User: What is the target?

Model: It is a germin-like protein from ragweed, Ambrosia artemisiifolia, possibly just one domain. All structures and binding effects here are model predictions, not experimental findings.

User: The target sequence is: MARIDYAPGGLNPPHTHPRATEIVFVLEGELDVGFMTIENKLFSKTIMKGEIFTFPRGLIHFQINNGNVSATIIAAFNNQFPGTQRVVTAMFASSPTIEDVVLTKTFQVGTKEEKKVKSRLAPKNMSSSPSSFSSTIRPMRYSSLIIHYFFIFLNTLYVINF

The starting 68-residue minibinder is: QRYAELKRYILRTKSGREILFIQRRIPKAPEIDDDGDDDSLDDFLDYLASFDAAENSEDPPPVVDLDL

Predicted complex (target, then binder):
Amino acid sequence: MARIDYAPGGLNPPHTHPRATEIVFVLEGELDVGFMTIENKLFSKTIMKGEIFTFPRGLIHFQINNGNVSATIIAAFNNQFPGTQRVVTAMFASSPTIEDVVLTKTFQVGTKEEKKVKSRLAPKNMSSSPSSFSSTIRPMRYSSLIIHYFFIFLNTLYVINF
Amino acid sequence: QRYAELKRYILRTKSGREILFIQRRIPKAPEIDDDGDDDSLDDFLDYLASFDAAENSEDPPPVVDLDL
């Protein structure tokens, strides 16, 4: 389960959860969301406070806050280990990387541009030191009620997905 | 803050039920100039890279005991 806070203009780029279906509920603000089927059909919507949206398991999906105010969502998954595979990272920052000729032919881009994307996305010292967890995560103002609601919501989501 | 942040917790009830909880903050994505400026592309690629591998981490997160 996740709480996700989107600043205005915040983007969660195209990705998939191979092992879970995801449902999102908007607590505050609005969010533009979508997923793509295996037939390359896009289902997209602007969802607002009190609305829900479902991302079917394994499908490519994204979220963006095109609004002028922050958005807060709750995400629930029917697996505690959904996995996350980000489309651009998988294509350009795999280990080892996909050969240049595959990417340049696939995307019809020059080798210079393709190599630039690889070099910028390459994993370097991504977590330079997580040892600075000196401040405990502050309890959210709604923590007890929201967390209780999430347990109920998660159980309901598990039943509804059938 | 220019980059995505992610924090992971195990939420534990009085009954001993545990759930993985993730708190994530997604900042404004960098603007991309229509003139194809390399600096704006670099900023956007750095933004993409900031979605870190901790999403798939198997390391045990800290436990938070709930009053539920």
């Amino acid at each position: 389960m996740a709480r996700i806070d989107y600043a205005p203009g915040g983007l969660n780029p195209p990705h998939t959860h191979p092992r879970a279906t995801e449902i999102v509920f908007v607590l505050e603000g609005e969010l533009d969301v979508g997923f793509m089927t295996i037939e390359n059909k896009l289902f997209s919507k602007t969802i607002m406070k009190g609305e829900i949206f479902t991302f079917p398991r394994g499908l490519i999906h994204f979220q963006i806050n095109n609004g002028n105010v922050s958005a807060t969502i709750i995400a629930a998954f029917n697996n505690q280990f959904p996995g996350t595979q980000r489309v651009v990272t998988a294509m350009f920052a795999s280990s080892p990387t996909i050969e240049d000729v595959v990417l340049t032919k696939t995307f019809q881009v020059g080798t210079k541009e393709e190599k630039k994307v690889k070099s910028r996305l390459a994993p370097k010292n991504m977590s330079s030191s997580p040892s600075s967890f000196s401040s405990t995560i502050r309890p959210m103002r709604y923590s007890s009620l929201i967390i209780h609601y999430f347990f109920i919501f998660l159980n309901t989501l598990y039943v509804i997905n059938f | 803050q220019r980059y995505a942040e992610l924090k992971r917790y195990i939420l534990r009830t009085k009954s001993g039920r545990e759930i993985l909880f993730i708190q994530r903050r997604i900042p404004k994505a960098p603007e991309i100039d229509d003139d194809g400026d390399d600096d704006s592309l670099d900023d956007f690629l750095d933004y993409l890279a900031s979605f870190d591998a901790a999403e798939n981490s198997e390391d045990p997160p800290p436990v938070v005991d709930l009053d539920l």

Where does it sit?

Model: Its second strand pairs with the target's N-terminal strand, M1 to A7. Its helix lies against target L11, P13, R86, V88 and the helix from K116 to L121. Below, substituted residues are the binder's, and the residues they contact are the target's.

User: The first mutant has R24→Y, F44→Y, D46→L and L48→M. R24 pairs with the target strand, F44 touches target L11, D46 salt-bridges R120, and L48 contacts P13 and V88. What happens?

Model: Predicted binding is much weaker, and the binder shifts. Y24 keeps the pairing and hydrogen-bonds to R86, while M48 trades V88 for L121. Y44 and L46 have no steady partner, so lost helix contacts may be responsible.

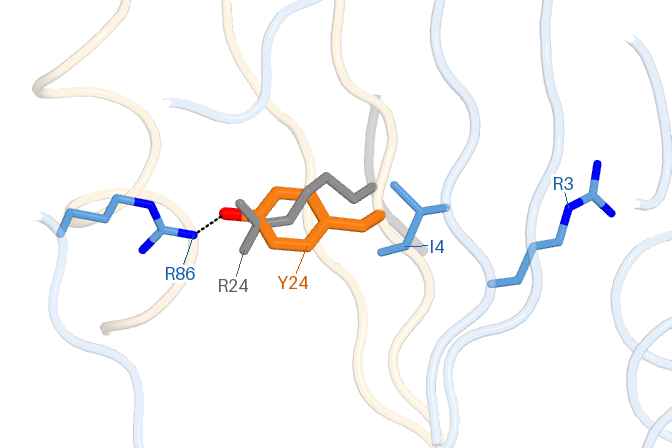
R24→Y beside target R3, I4 and R86, with the old side chain gray, the new orange and the target blue. Each close-up shows one of several predicted models, with close polar atoms joined by dashes; the discussion ignores those that don't recur across predictions.

User: What about L11→D, F21→L and A49→G? Binder L11 has no steady partner, F21 covers M1 to R3, and A49 touches L121.

Model: These are predicted to destabilize the complex greatly, leaving no reliable placement. Leucine offers less surface than phenylalanine, and glycine may loosen the helix.

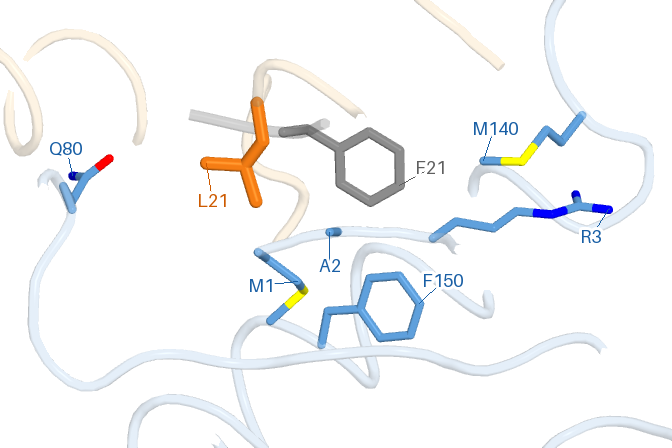
F21→L, overlaid on the earlier pose, near target M1, A2 and R3.

User: And D42→V, F51→Y, D52→N and L68→V? D42 salt-bridges K116 and R120, F51 rests on N12, P13 and R86, D52 is free, and L68 grazes H148.

Model: Predicted binding is weaker. Y51 hydrogen-bonds to target L11's backbone and N52 to T89, but V42 cannot form salt bridges, and the shifted helix leaves T84. Those losses may outweigh the gains.

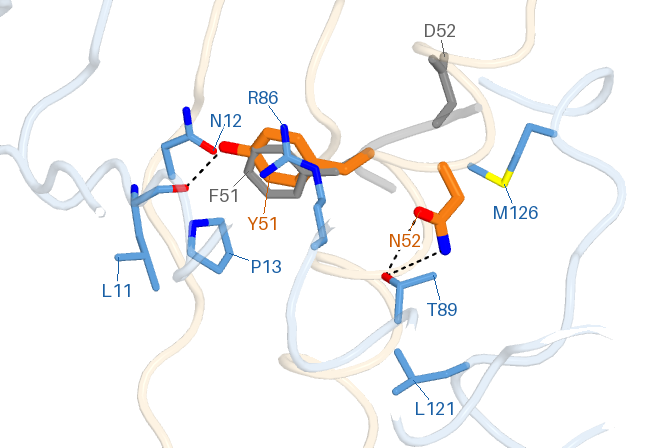
F51→Y and D52→N near target L11, P13, R86 and T89.

User: Next are Y9→P, E18→D and R24→Y. Y9 touches I137, E18 makes a backbone hydrogen bond with Q80, and R24 pairs with R3 and D5.

Model: The model finds much weaker binding and no dependable pose. Proline lacks a backbone NH, so it may disrupt the binder's first strand.

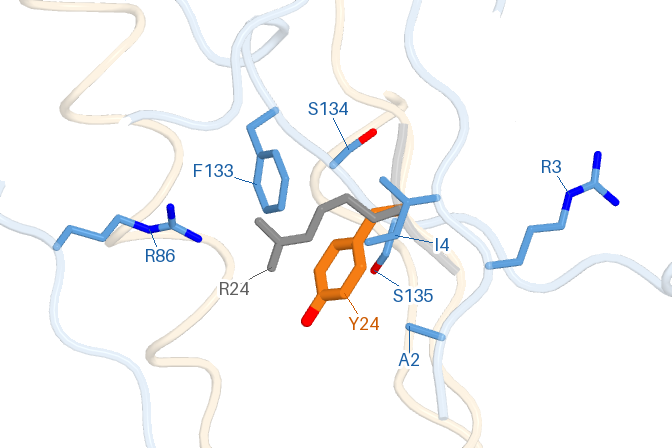
R24→Y with target R3, I4 and R86.

User: How about T13→E, R17→K, I22→P and E55→M? T13 is free, R17 hydrogen-bonds to N155, I22 pairs with M1 and R3, and E55 contacts T84 and R86.

Model: Again predicted binding is far weaker, with no trustworthy pose. Proline probably interrupts the strand pairing, and methionine cannot keep the salt bridge to R86.

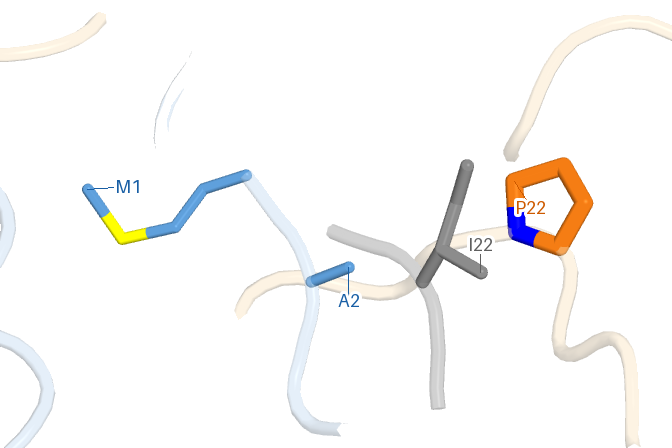
I22→P, overlaid on the earlier pose, beside target M1 and A2.

User: Consider L20→P, Q23→Y, D42→F and E55→D. L20's backbone bonds with M1 and Q80, Q23 brushes R3 and I137, and D42 and E55 form their salt bridges.

Model: Predicted binding is stronger, making this the best design so far. In a shifted pose, Y23 lies against R3, D5 and F162 and hydrogen-bonds to D5. F42 rests on R120, D55 retains R86, and binder D52 reaches T89. The added aromatic packing may outweigh P20's lost backbone bonds.

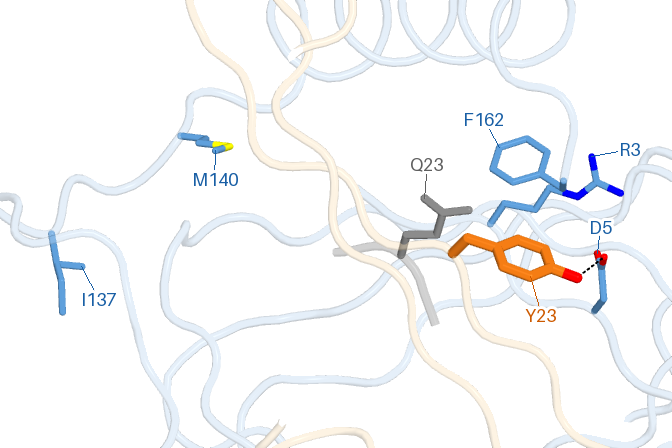
Q23→Y among target R3, D5 and F162.

User: On that design, what do K28→R, P62→T and L68→I do? K28 touches G9, P62 has no partner, and L68 now contacts F151, I152 and N155.

Model: They are predicted to stabilize the complex and are carried forward. R28 adds packing on P8 and a hydrogen bond to its backbone, plausibly through arginine's broad, donor-rich tip. I68 keeps the same partners, and T62 has none.

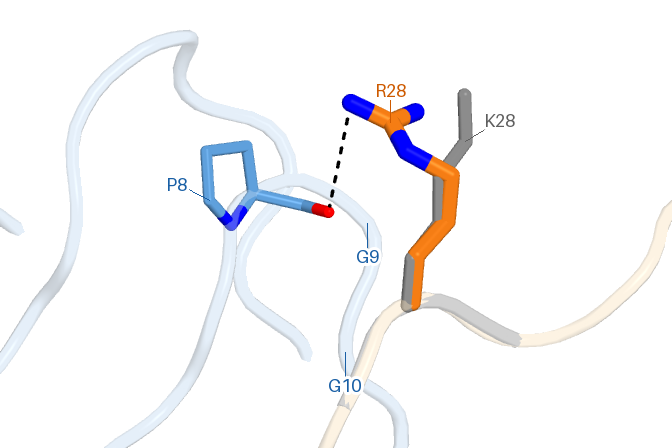
K28→R beside target P8, G9 and G10.

User: Then L11→V, F44→Y and S50→A? Binder L11 now touches T156, F44 contacts target L11, and S50 is free.

Model: Predicted binding is much weaker. V11 only skims I152 and T156, and A50 touches nothing steadily. Y44 again loses target L11, perhaps because a hydroxyl suits that nonpolar contact poorly.

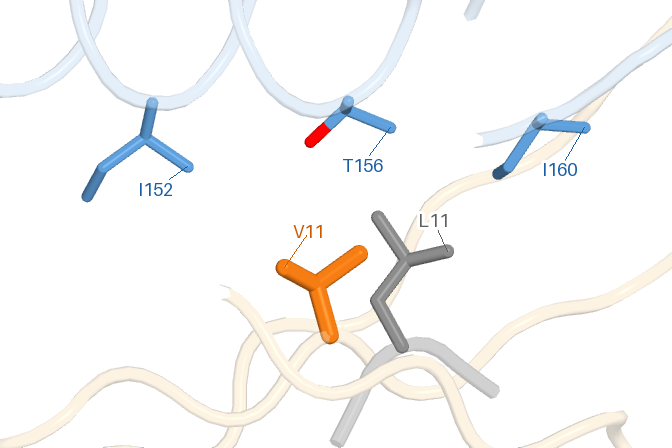
Binder L11→V near target I152, T156 and I160.

User: What of P27→Y, R28→L and L41→W? P27 skims the turn from A7 to target L11, R28 holds P8 and G9, and L41 grazes K116.

Model: A large destabilization is predicted. W41 reaches V117, but Y27 gains nothing and L28 keeps only G9. Losing the hydrogen bond to P8 may contribute.

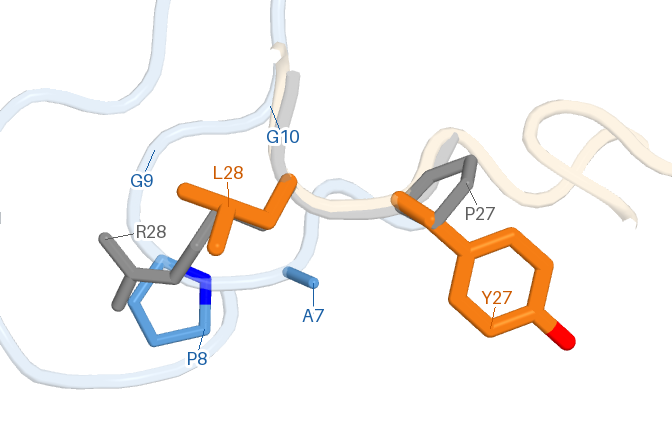
R28→L and P27→Y along target A7 to G10.

User: And K7→D, L11→V and S50→A? K7 and S50 have no steady partners here, and binder L11 touches T156.

Model: Predicted binding is stronger, so this becomes the best design so far. The pose shifts: D7 meets R141, V11 meets F151, binder Y9 reaches I147, and binder T13 and I19 reach F162. L11→V and S50→A also appeared with F44→Y on the same parent, so the difference implicates Y44 as harmful, D7 as helpful near a positive residue, or both.

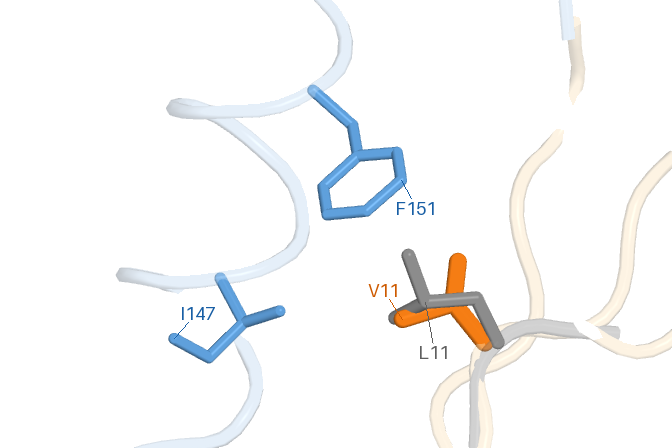
Binder L11→V near target I147 and F151, with the old binder overlaid on the new pose.

User: From there, what about Y23→F, A53→R and D67→G? Y23 contacts R3, Y142 and I147 and hydrogen-bonds to D5; A53 is free, and D67 brushes H148 and I152.

Model: Binding is computed to be far weaker, with no settled pose. Phenylalanine lacks the hydroxyl available to D5, though the other substitutions could also matter.

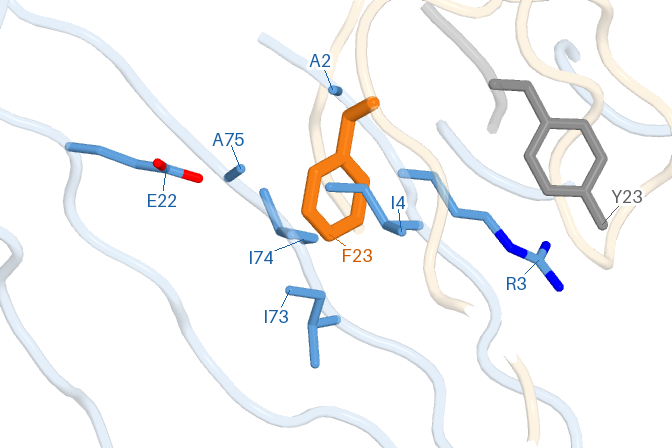
Y23→F, overlaid on the earlier pose, near target A2, R3 and I4.

User: Next come Y3→F, F21→L and D52→S. Y3 is free, F21 spans M1 to R3 plus I147, F150 and F151, and D52 contacts T89.

Model: These are predicted to destabilize the complex severely. S52 still hydrogen-bonds to T89, but L21 merely grazes M1, and neighboring contacts with I147 and F162 disappear. Leucine seems too small to bridge the target's strand and helix.

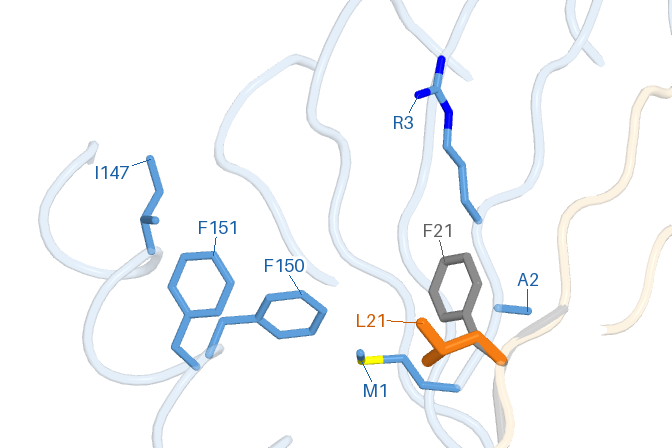
F21→L between target M1 to R3 and I147, F150 and F151.

User: How do D7→E, I19→L and R28→E fare? The originals touch R141, F162, and P8 with G9, respectively.

Model: Predicted binding is weaker. E7 keeps R141 and adds a hydrogen bond to Y142's backbone, and L19 keeps F162. However, E28 loses P8, and binder F21 and Y23 leave I147, which may explain the decline.

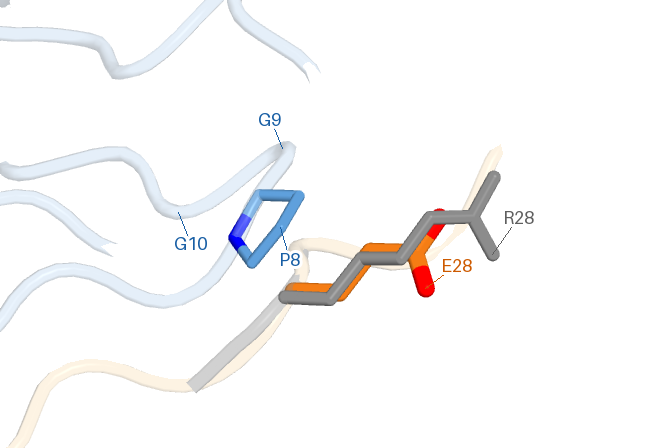
R28→E beside target P8, G9 and G10.

User: Suppose D7→K, R28→K, F42→D and A50→S restore the starting residues. D7 touches R141, R28 touches P8 and G9, F42 rests on R120, and A50 is free.

Model: The reversions are predicted to destabilize the complex. D42 regains its K116 salt bridge, but K7 loses R141, K28 loses P8, and the shifted first strand leaves I147, F151 and F162. That bridge apparently cannot compensate.

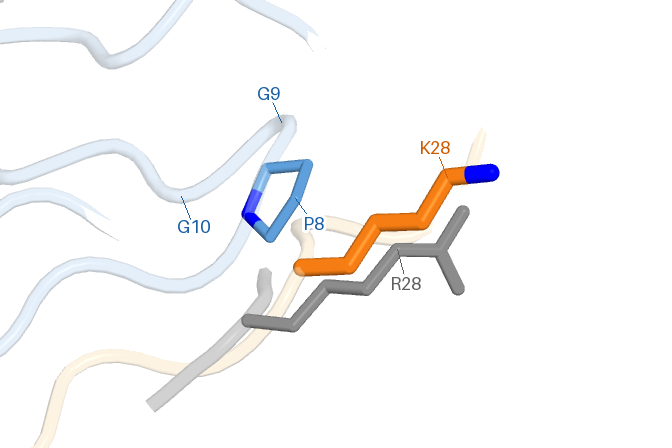
R28→K next to target P8, G9 and G10.

User: What about Y23→H, R24→K and V63→T? Y23 contacts R3, D5, Y142 and I147, R24 pairs with the strand near R86, and V63 grazes S144.

Model: Predicted binding is weaker. H23 still hydrogen-bonds to D5 but loses Y142, so ring size may matter. K24 preserves the pairing, T63 has no partner, and binder I26 loses target L11.

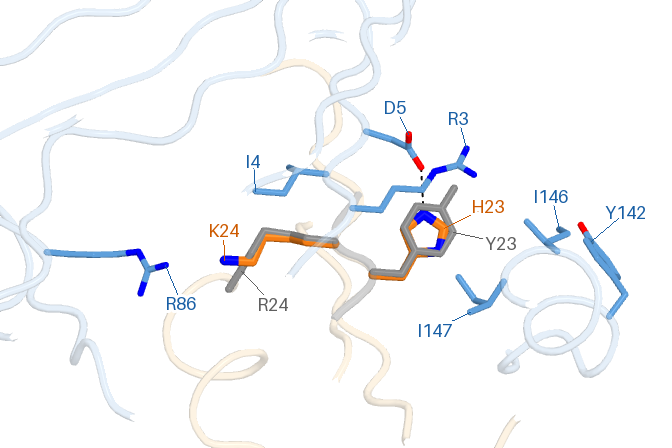
Y23→H and R24→K among target R3, D5, R86, Y142 and I147.

User: And V11→L, P20→L and A50→Q? V11 touches F151, P20 skims M1 and Q80, and A50 is free.

Model: Much weaker binding is predicted. L20 restores backbone pairing with M1, but the pose shifts: binder L11 meets I147 instead, and contacts with F151 and F162 vanish. That packing seems worth more than extended pairing.

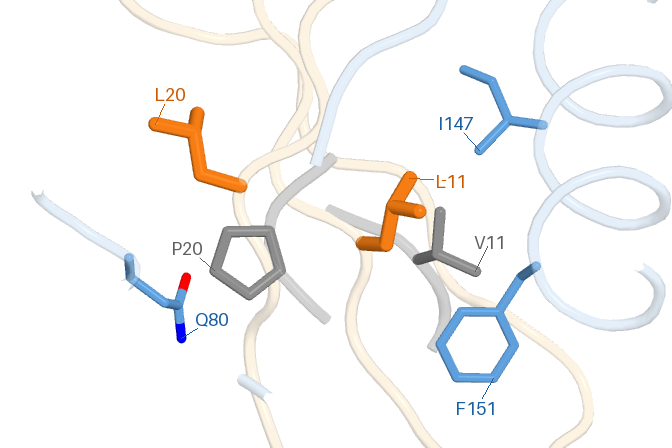
Binder V11→L and P20→L near target Q80, I147 and F151.

User: Take I19→V, R28→Q, A29→G and Y47→I. I19 touches F162, R28 touches P8 and G9, A29 shares a backbone bond with G9, and Y47 hydrogen-bonds to target L11's backbone.

Model: The complex is predicted to be far less stable, and its pose is uncertain. Isoleucine cannot supply Y47's hydrogen bond, and glycine may loosen the loop.

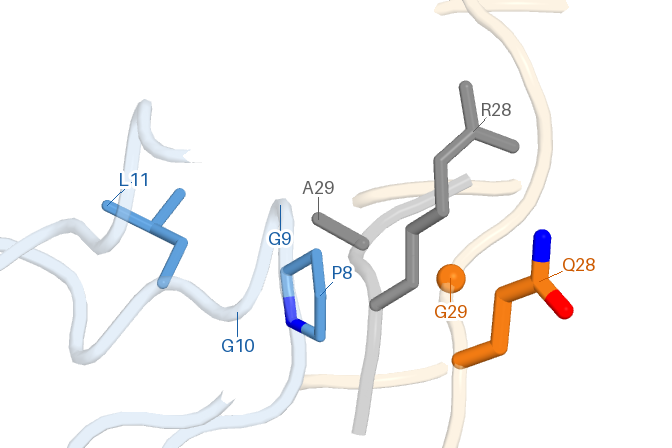
R28→Q and A29→G, overlaid on the earlier pose, along target P8 to L11.

User: What follows from T13→E, F42→L and A53→L? T13 contacts F162, F42 contacts R120, and A53 has no partner.

Model: Predicted binding is much weaker. L42 touches both K116 and R120, but E13 and binder I19 lose F162, and contacts with F150 and I147 diminish. A charge may fit poorly beside this hydrophobic patch.

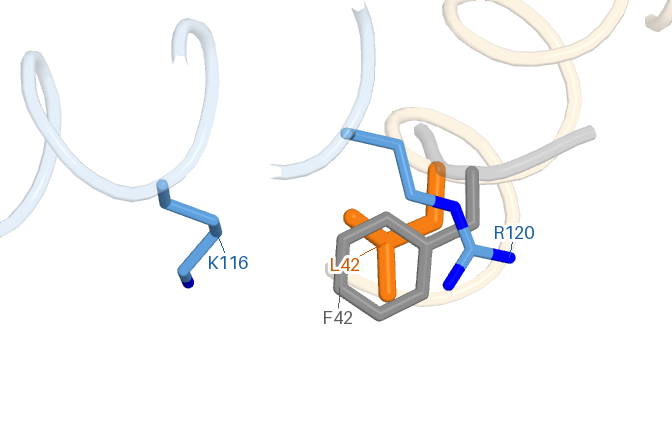
F42→L against target K116 and R120.

User: And E5→A, R24→H and D67→Q? E5 is free, R24 pairs with R3 and D5 close to positive R86, and D67 brushes H148 and I152.

Model: Predicted binding is essentially unchanged, so these are not kept. H24 preserves the pairing without the like-charge encounter, and Q67 settles on H148. Position 24 seems to contribute largely through its backbone.

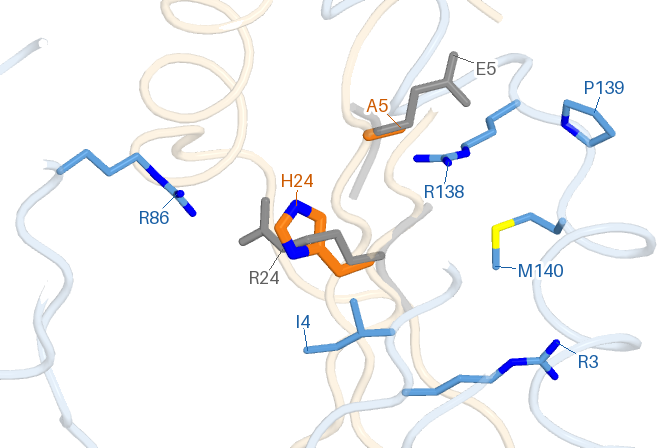
R24→H and E5→A with target R3, I4, R86 and M140.

User: Which design is best overall?

Model: The mutant that adds K7→D, L11→V and S50→A to L20→P, Q23→Y, D42→F, E55→D, K28→R, P62→T and L68→I. Its predicted binding is much stronger than the start's, with a confidently modelled interface.

Its sequence is: QRYAELDRYIVRTKSGREIPFIYRRIPRAPEIDDDGDDDSLFDFLDYLAAFDAADNSEDPPTVVDLDI

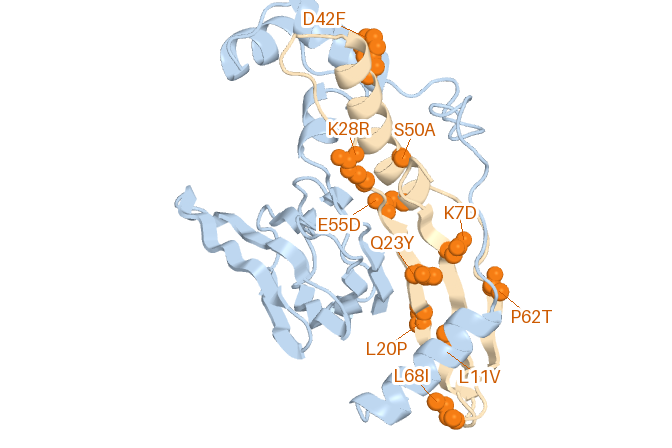
The final complex, with the target pale blue, the binder pale orange and side chains that differ from the start as orange spheres.

User: What does this target want from a binder?

Model: Substitutions came in groups, so individual preferences are inferences. The predictions favor unbroken backbone pairing from binder I22, R24 and I26 to target M1 through A7. They favor large aromatics alongside: F21 bridging to target I147, F150 and F151, and Y23 reaching D5 and Y142. Compact, uncharged side chains at binder 11, 13 and 19 suit target F151 and F162, while binder D7 suits R141 and R28 suits the P8 turn.

On the binder's helix, they favor nonpolar F42, F44, L45, L48 and F51 against target L11, P13, V88 and V117 to L121, with aspartates at 38, 46 and 55 facing K116, R120 and R86.

They disfavor proline at binder 9 or 22, although it is accommodated at 20, where the pairing ends. They also disfavor smaller side chains at 21 and 23, negative charges at 11 and 13, tyrosine at 44, and replacing R28.